Student: The target is a HAD family hydrolase from the Terrabacteria group.

Target sequence: MILVSFDIDGTLEVGDPPGPVTFAMVHRARELGYVIGSASDRTRRDQQQLWDKNNITVDFVSHKHHLHEIRAKFDCERYHHIGDTIVDELYAKRAGFEFTLVDHLPAMGAPGWIL

Starting binder: SESRRIRKEGEEEYKELRKLARRLARKAKRAKRNGDDVDLQAAANLLKEKLKKIGDEDLKEEAETLVEIFLEAIEAYFQ

Co-folded model of the target and the binder:
């Protein structure tokens, strides 16, 4: 079981600013059976409204500094956070998450990539 | 109502605070790459001035946390 946490702004295509993670990639994560959600600087309410507006069911809505709570809540083999700032990197690594910076986002289906 | 107006204005101020915080984090990353220092006190002062504009108490509490985590990340990045 893999868990994927998405930042929103600078990361998702609907973020402000928009980023390179498309909803096709989010749907791919769901199709693969991953636990998915967001961990963002946005309020939890704003994050949930974004997912609802786009008809995407997620397993969690959290904050970057609360990724340790997400790791404790879900029993997974791998935990991965995708984001665009040093805040994403710091808190992902403190929580024991693997981290991908969006500047180096692999293509969907690339060998060894989780999506 | 006044409460509804305060919340809406606070949401806009929260967005502006988040944009400033993200800009400061990118500036700090660039400064480290260039071998420059970052003025943490100046960053903190800018963020705290924006934080004061938020009238909604629940949003202000979230904004206080936002400021803390960004300043911590900037400081940690330079250690």
């Amino acid at each position: 079981m893999i868990l994927v946490s998405f930042d929103i702004d600078g990361t998702l295509e609907v973020g402000d600013p928009p980023g390179p993670v498309t909803f096709a990639m989010v749907h791919r994560a769901r199709e693969l059976g991953y636990v998915i959600g967001s961990a963002s600087d946005r309020t939890r309410r704003d994050q949930q409204q974004l997912w609802d507006k786009n008809n995407i069911t997620v397993d969690f809505v959290s904050h970057k500094h609360h990724l340790h709570e997400i790791r404790a809540k879900f029993d997974c083999e791998r935990y991965h956070h995708i984001g665009d700032t040093i805040v994403d990197e710091l808190y992902a690594k403190r929580a024991g998450f693997e981290f991908t910076l969006v500047d180096h986002l692999p293509a969907m289906g690339a060998p060894g990539w989780i999506l | 109502s006044e409460s509804r107006r305060i919340r809406k204005e606070g949401e806009e101020e929260y967005k502006e605070l988040r944009k400033l915080a993200r800009r400061l984090a990118r500036k700090a990353k660039r400064a480290k790459r260039n071998g420059d220092d970052v003025d943490l006190q100046a960053a903190a002062n800018l963020l705290k001035e924006k934080l004061k504009k938020i009238g909604d108490e629940d949003l202000k509490e979230e904004a206080e946390t936002l400021v803390e985590i960004f300043l911590e990340a900037i400081e940690a990045y330079f250690q």

Tutor: Every structure and binding effect here is predicted from modelled interfaces, not measured.

Student: What happens with binder mutations R22→K, L59→S, E72→M and Y77→N?

Tutor: The variant ranks far worse than the start, with no reliable pose. In helix 1, R22 had hydrogen-bonded to the backbone of target D9 and formed a salt bridge with target D84. In helix 3, E72 had bonded to target Y91 and R94, and Y77 lay against target I86. No single mutation can be blamed.

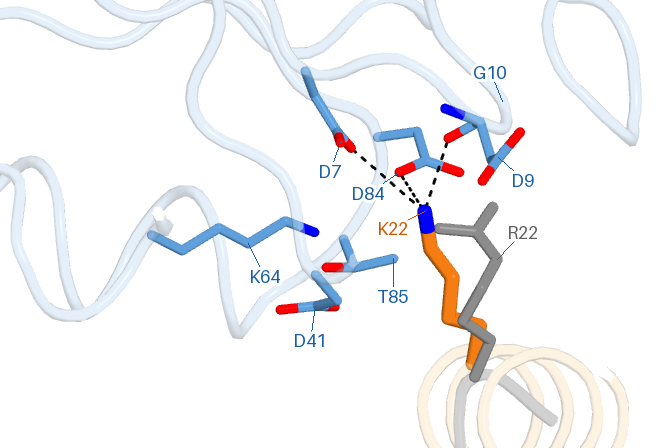
R22→K near target D9, D41 and D84, with the old side chain gray, the new one orange and target residues blue. Throughout, dashed lines are the polar contacts of just the one model drawn; the text follows the consensus of the predictions, so the two can differ.

Student: And R18→I, R22→E and A25→F?

Tutor: Predicted binding is greatly reduced, and the placement is uncertain. R18 and R22 had paired with target D9 and D84, so removing both positive charges and adding a negative one probably suits these acidic loops poorly. Phenylalanine may also crowd target I86.

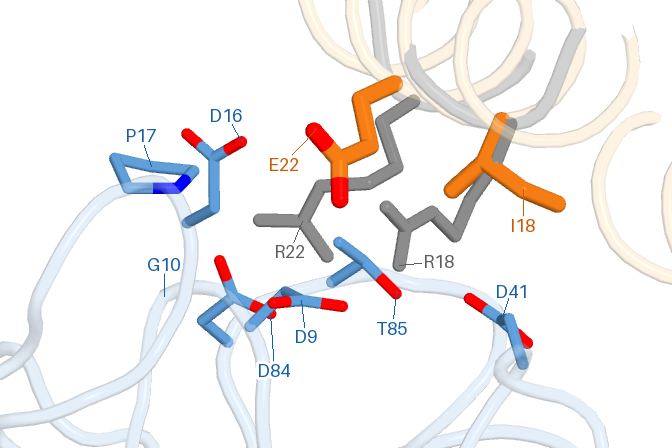
R22→E and R18→I, laid onto the starting pose, near target D9, D41 and D84.

Student: What about K29→E alone?

Tutor: It ranks about the same. Either side chain rests on target I86 from helix 1, suggesting that charge matters little here. The starting design remains the current lead.

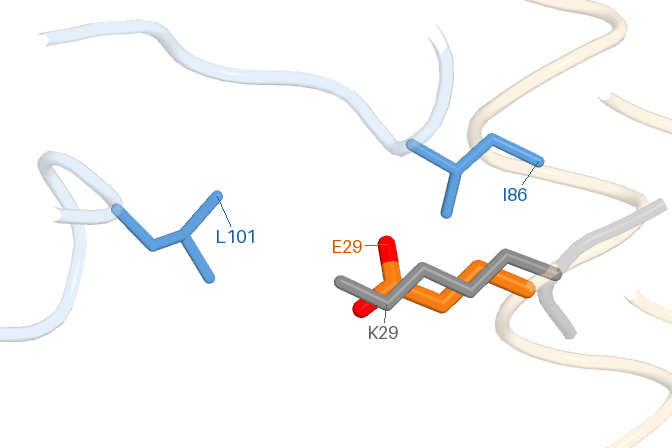
K29→E beside target I86 and L101.

Student: How do R18→Y, L59→H and I69→N fare?

Tutor: The modelled interaction gets much weaker. Tyrosine hydrogen-bonds to target D9 but cannot replace arginine's salt bridge, and binder K19 loses its pairing with target D16. N69 adds hydrogen bonds to target H65 and Y91, which apparently don't compensate.

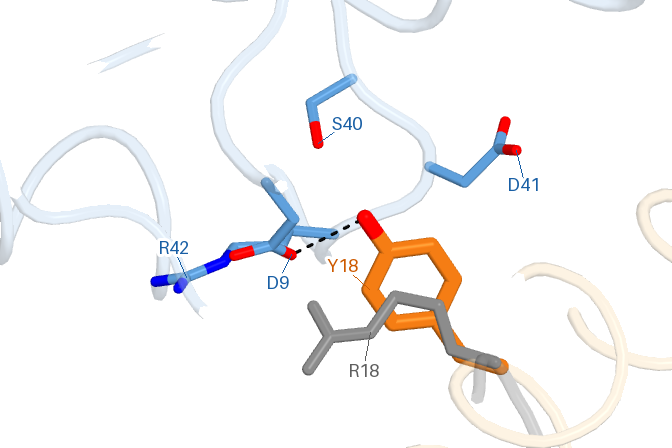
R18→Y near target D9, D41 and R42.

Student: Suppose we combine R18→K, R22→I, A25→N and A76→I?

Tutor: That ranks far lower, without a trustworthy pose. Lysine keeps the charge at 18, but isoleucine cannot reproduce R22's polar bonds. The small alanines against target I86 and L90 grow too, so the cause is unresolved.

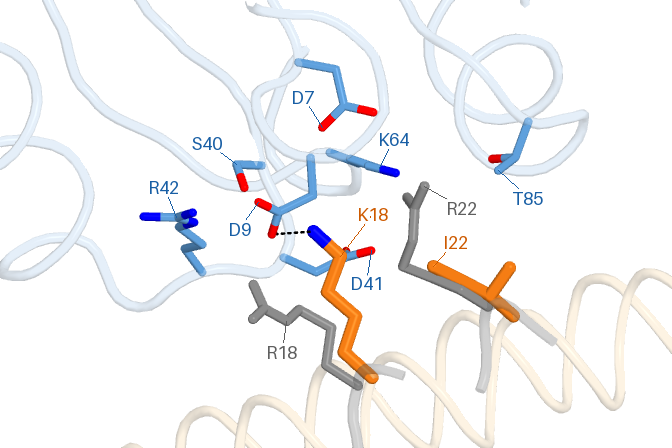
R18→K and R22→I near target D9, D41 and K64.

Student: And R18→F, K19→R and R22→I?

Tutor: They are expected to hurt badly, and no dependable pose emerges. Position 19, which paired with target D16, stays positive, but two hydrophobic residues replace the arginines serving target D9 and D84, plausibly leaving those acids without partners.

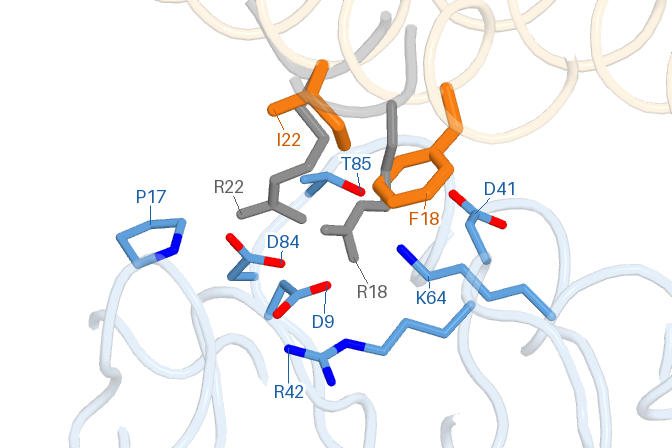
R22→I and R18→F near target D9, D41 and D84.

Student: What about L59→Q, T65→E, L66→Q and E72→D in helix 3?

Tutor: This variant ranks worse. E65 gains a hydrogen bond to target H65, and Q66 still touches target D41, but D72 loses the bonds to target Y91 and R94. That loss may contribute, though it isn't isolated.

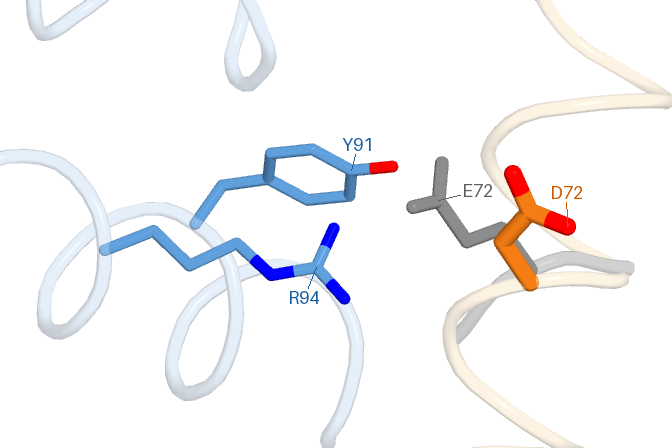
E72→D beside target Y91 and R94.

Student: What does I69→T do?

Tutor: Predicted binding is improved, making this the current lead. Isoleucine touched target H65 and Y91, while the smaller threonine touches only Y91. Binder E62 gains hydrogen bonds to target H63 and the R44 backbone, so less bulk may let helix 3 settle better.

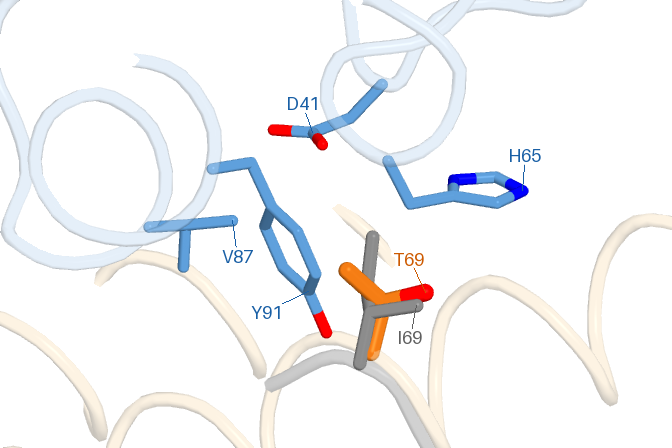
I69→T near target H65, V87 and Y91.

Student: Building on that, R7→I, Y14→F and E72→L?

Tutor: The modelled interaction gets weaker. Removing R7 ends a like-charge encounter with target R45, but F14 lacks the hydroxyl for bonding to target D41's backbone, and L72 cannot bond to target Y91 or R94. The polar losses probably outweigh the relief.

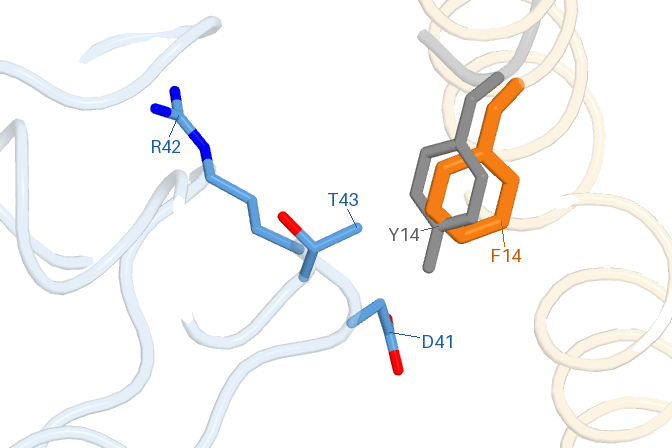
Y14→F near target D41, R42 and T43.

Student: And N45→A?

Tutor: Predicted binding is essentially unchanged. This helix 2 position makes no lasting contact with the target as either residue.

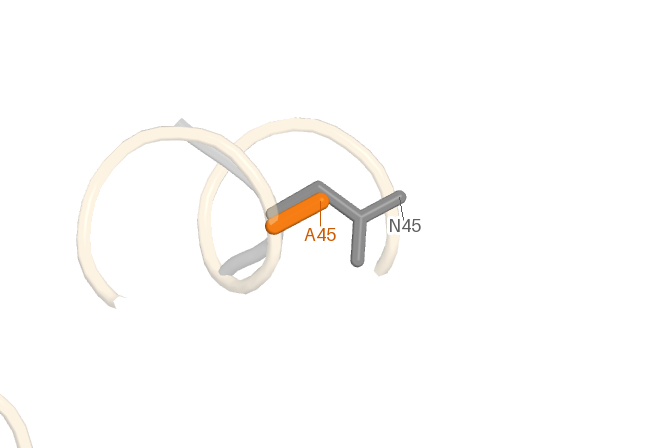
N45→A, with no target residue near enough to draw.

Student: How about A73→P?

Tutor: It ranks far worse. Alanine touched target V87, and proline reaches target L90 and Y91 as well, but binder A25 and A76 lose their contacts with target I86 and L90. Proline can bend a helix, which might shift the fit in this design.

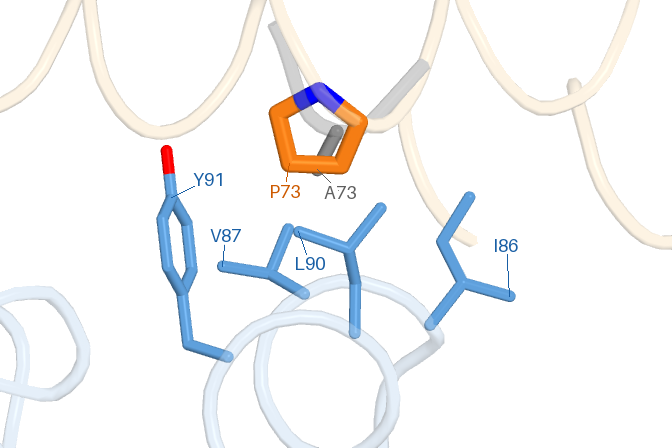
A73→P near target V87, L90 and Y91.

Student: What if E72→D comes alone?

Tutor: The ranking barely moves. Aspartate keeps both the hydrogen bond to target Y91 and the salt bridge with target R94, so either acid seems adequate here. The current lead keeps E72.

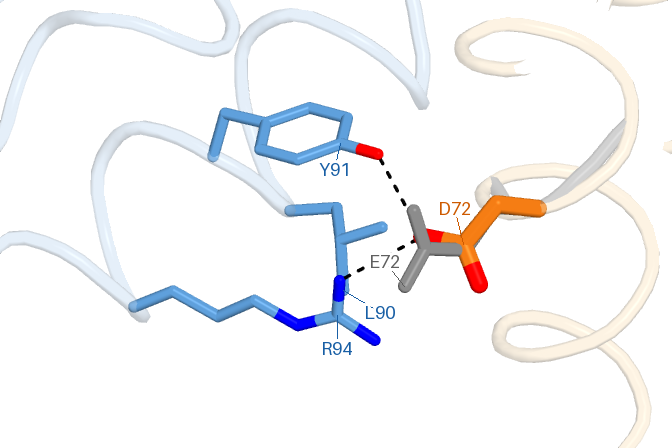
E72→D near target L90, Y91 and R94.

Student: Next, E62→L, F70→N and E75→A?

Tutor: Together they rank higher and join the current lead. L62 gives up glutamate's hydrogen bonds but still lies against target T43 and H63. N70 only grazes target V87, where phenylalanine pressed on it and on target D41, and position 75 stays out of contact. Binder R26 gains a hydrogen bond to target D84's backbone, but the contacts don't clearly explain the improvement.

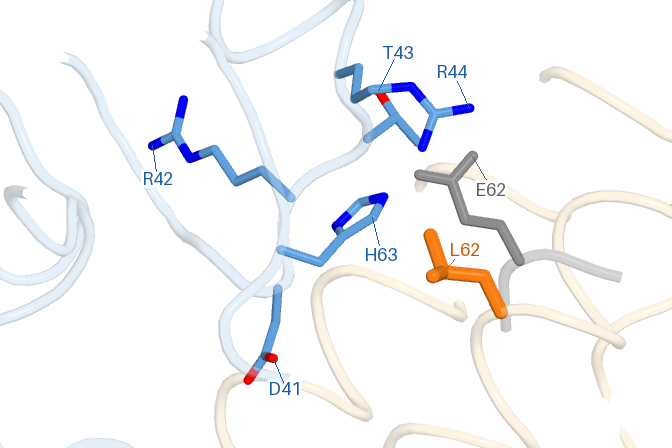
E62→L near target T43, R44 and H63.

Student: And R26→K in helix 1?

Tutor: It ranks about level and isn't kept. Lysine retains the bond to target D84's backbone and trades a salt bridge with target D103 for one with D84, apparently an even exchange.

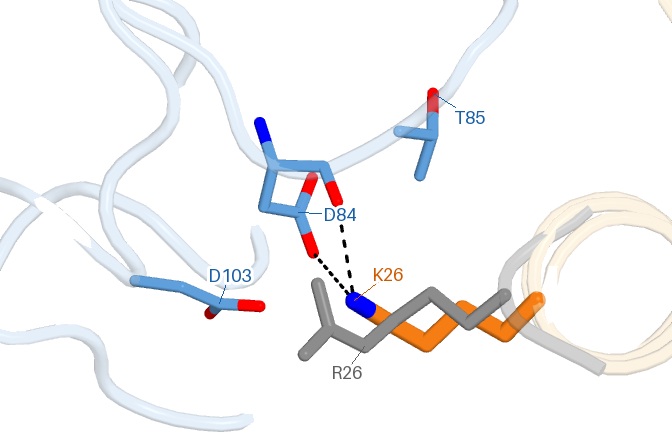
R26→K near target D84, T85 and D103.

Student: What about R18→I, E72→D and Y77→G?

Tutor: Predicted binding is reduced. I18 still touches target D41 and R42 but loses the salt bridge with target D9, and glycine abandons target I86. D72 keeps its bonds and was neutral alone, so the other two mutations are likelier causes.

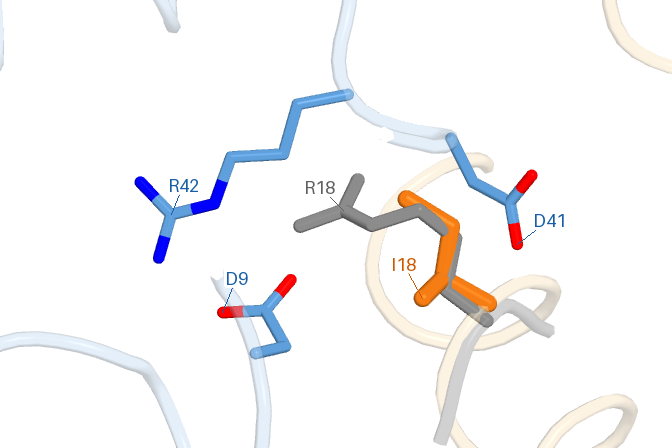
R18→I near target D9, D41 and R42.

Student: How does K29→E do in the current lead?

Tutor: It leaves the ranking about where it was, so K29 stays. Glutamate keeps the contact with target I86, and losing the one with target L101 seems to cost little.

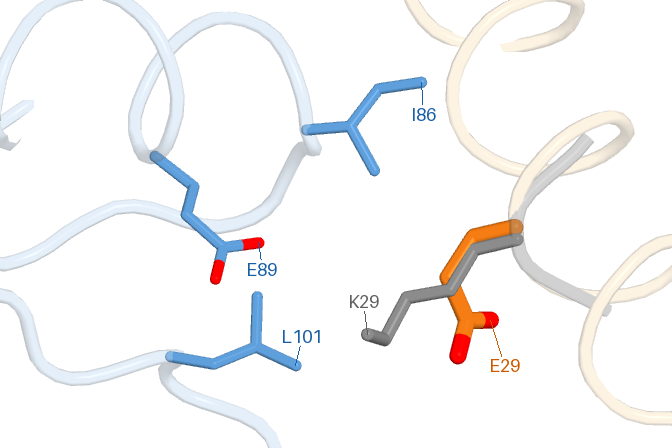
K29→E near target I86, E89 and L101.

Student: And A25→V, K29→E, E57→P and A73→P together?

Tutor: The modelled interaction gets stronger, and all four are kept. V25 extends alanine's contact with target T85 to I86 and V87, and E29 hydrogen-bonds to I86's backbone. P73 adds target Y91 to its contacts with I86, V87 and L90, while P57 stays clear of the target. Binder N70 also gains a hydrogen bond to target D41. Since A73→P alone ranked far worse in an earlier lead, its effect seems to depend on the surrounding residues, perhaps including valine's fuller packing. No one mutation can take the credit.

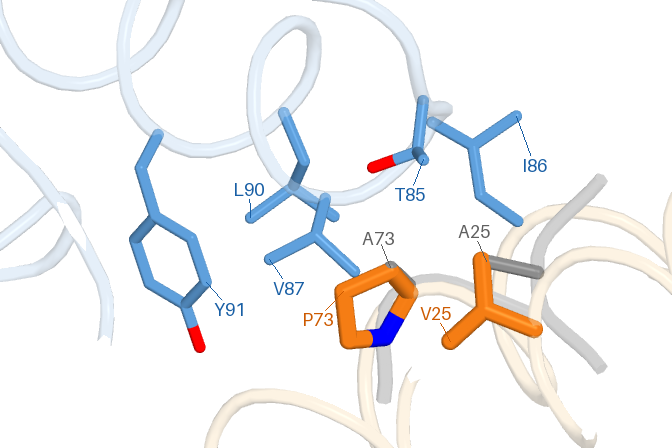
A73→P and A25→V near target T85, I86, V87, L90 and Y91.

Student: Which design is best overall?

Tutor: That last variant, which ranks far better than the start and has a confidently predicted interface. It carries A25→V, K29→E, E57→P, E62→L, I69→T, F70→N, A73→P and E75→A.

Final binder: SESRRIRKEGEEEYKELRKLARRLVRKAERAKRNGDDVDLQAAANLLKEKLKKIGDPDLKELAETLVETNLEPIAAYFQ

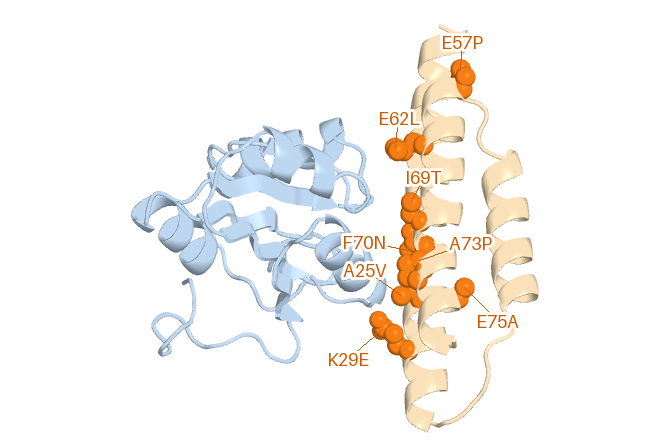
The final complex, with the target pale blue, the binder pale orange and side chains that differ from the start as orange spheres.

Student: So what does this target want from a binder?

Tutor: The predictions favor positive side chains on helix 1 facing the target's acidic loops: binder R18 at D9, K19 at D16 and R22 at D84, with arginine or lysine at 26. They also favor hydrogen-bonding partners, with binder Y14 at target D41's backbone and an acid at 72 for target Y91 and R94.

The target's hydrophobic patch of I86, V87, L90 and Y91 is covered by binder V25, P73 and Y77. Threonine beats isoleucine at 69, the only gain traced to a single mutation, while L62 and N70 have support only in combination.

Avoid replacing R18 or R22, or making position 72 hydrophobic: every such variant ranks lower, though each carries other mutations too. And treat proline at 73 cautiously, since the predictions favor it only alongside the other changes.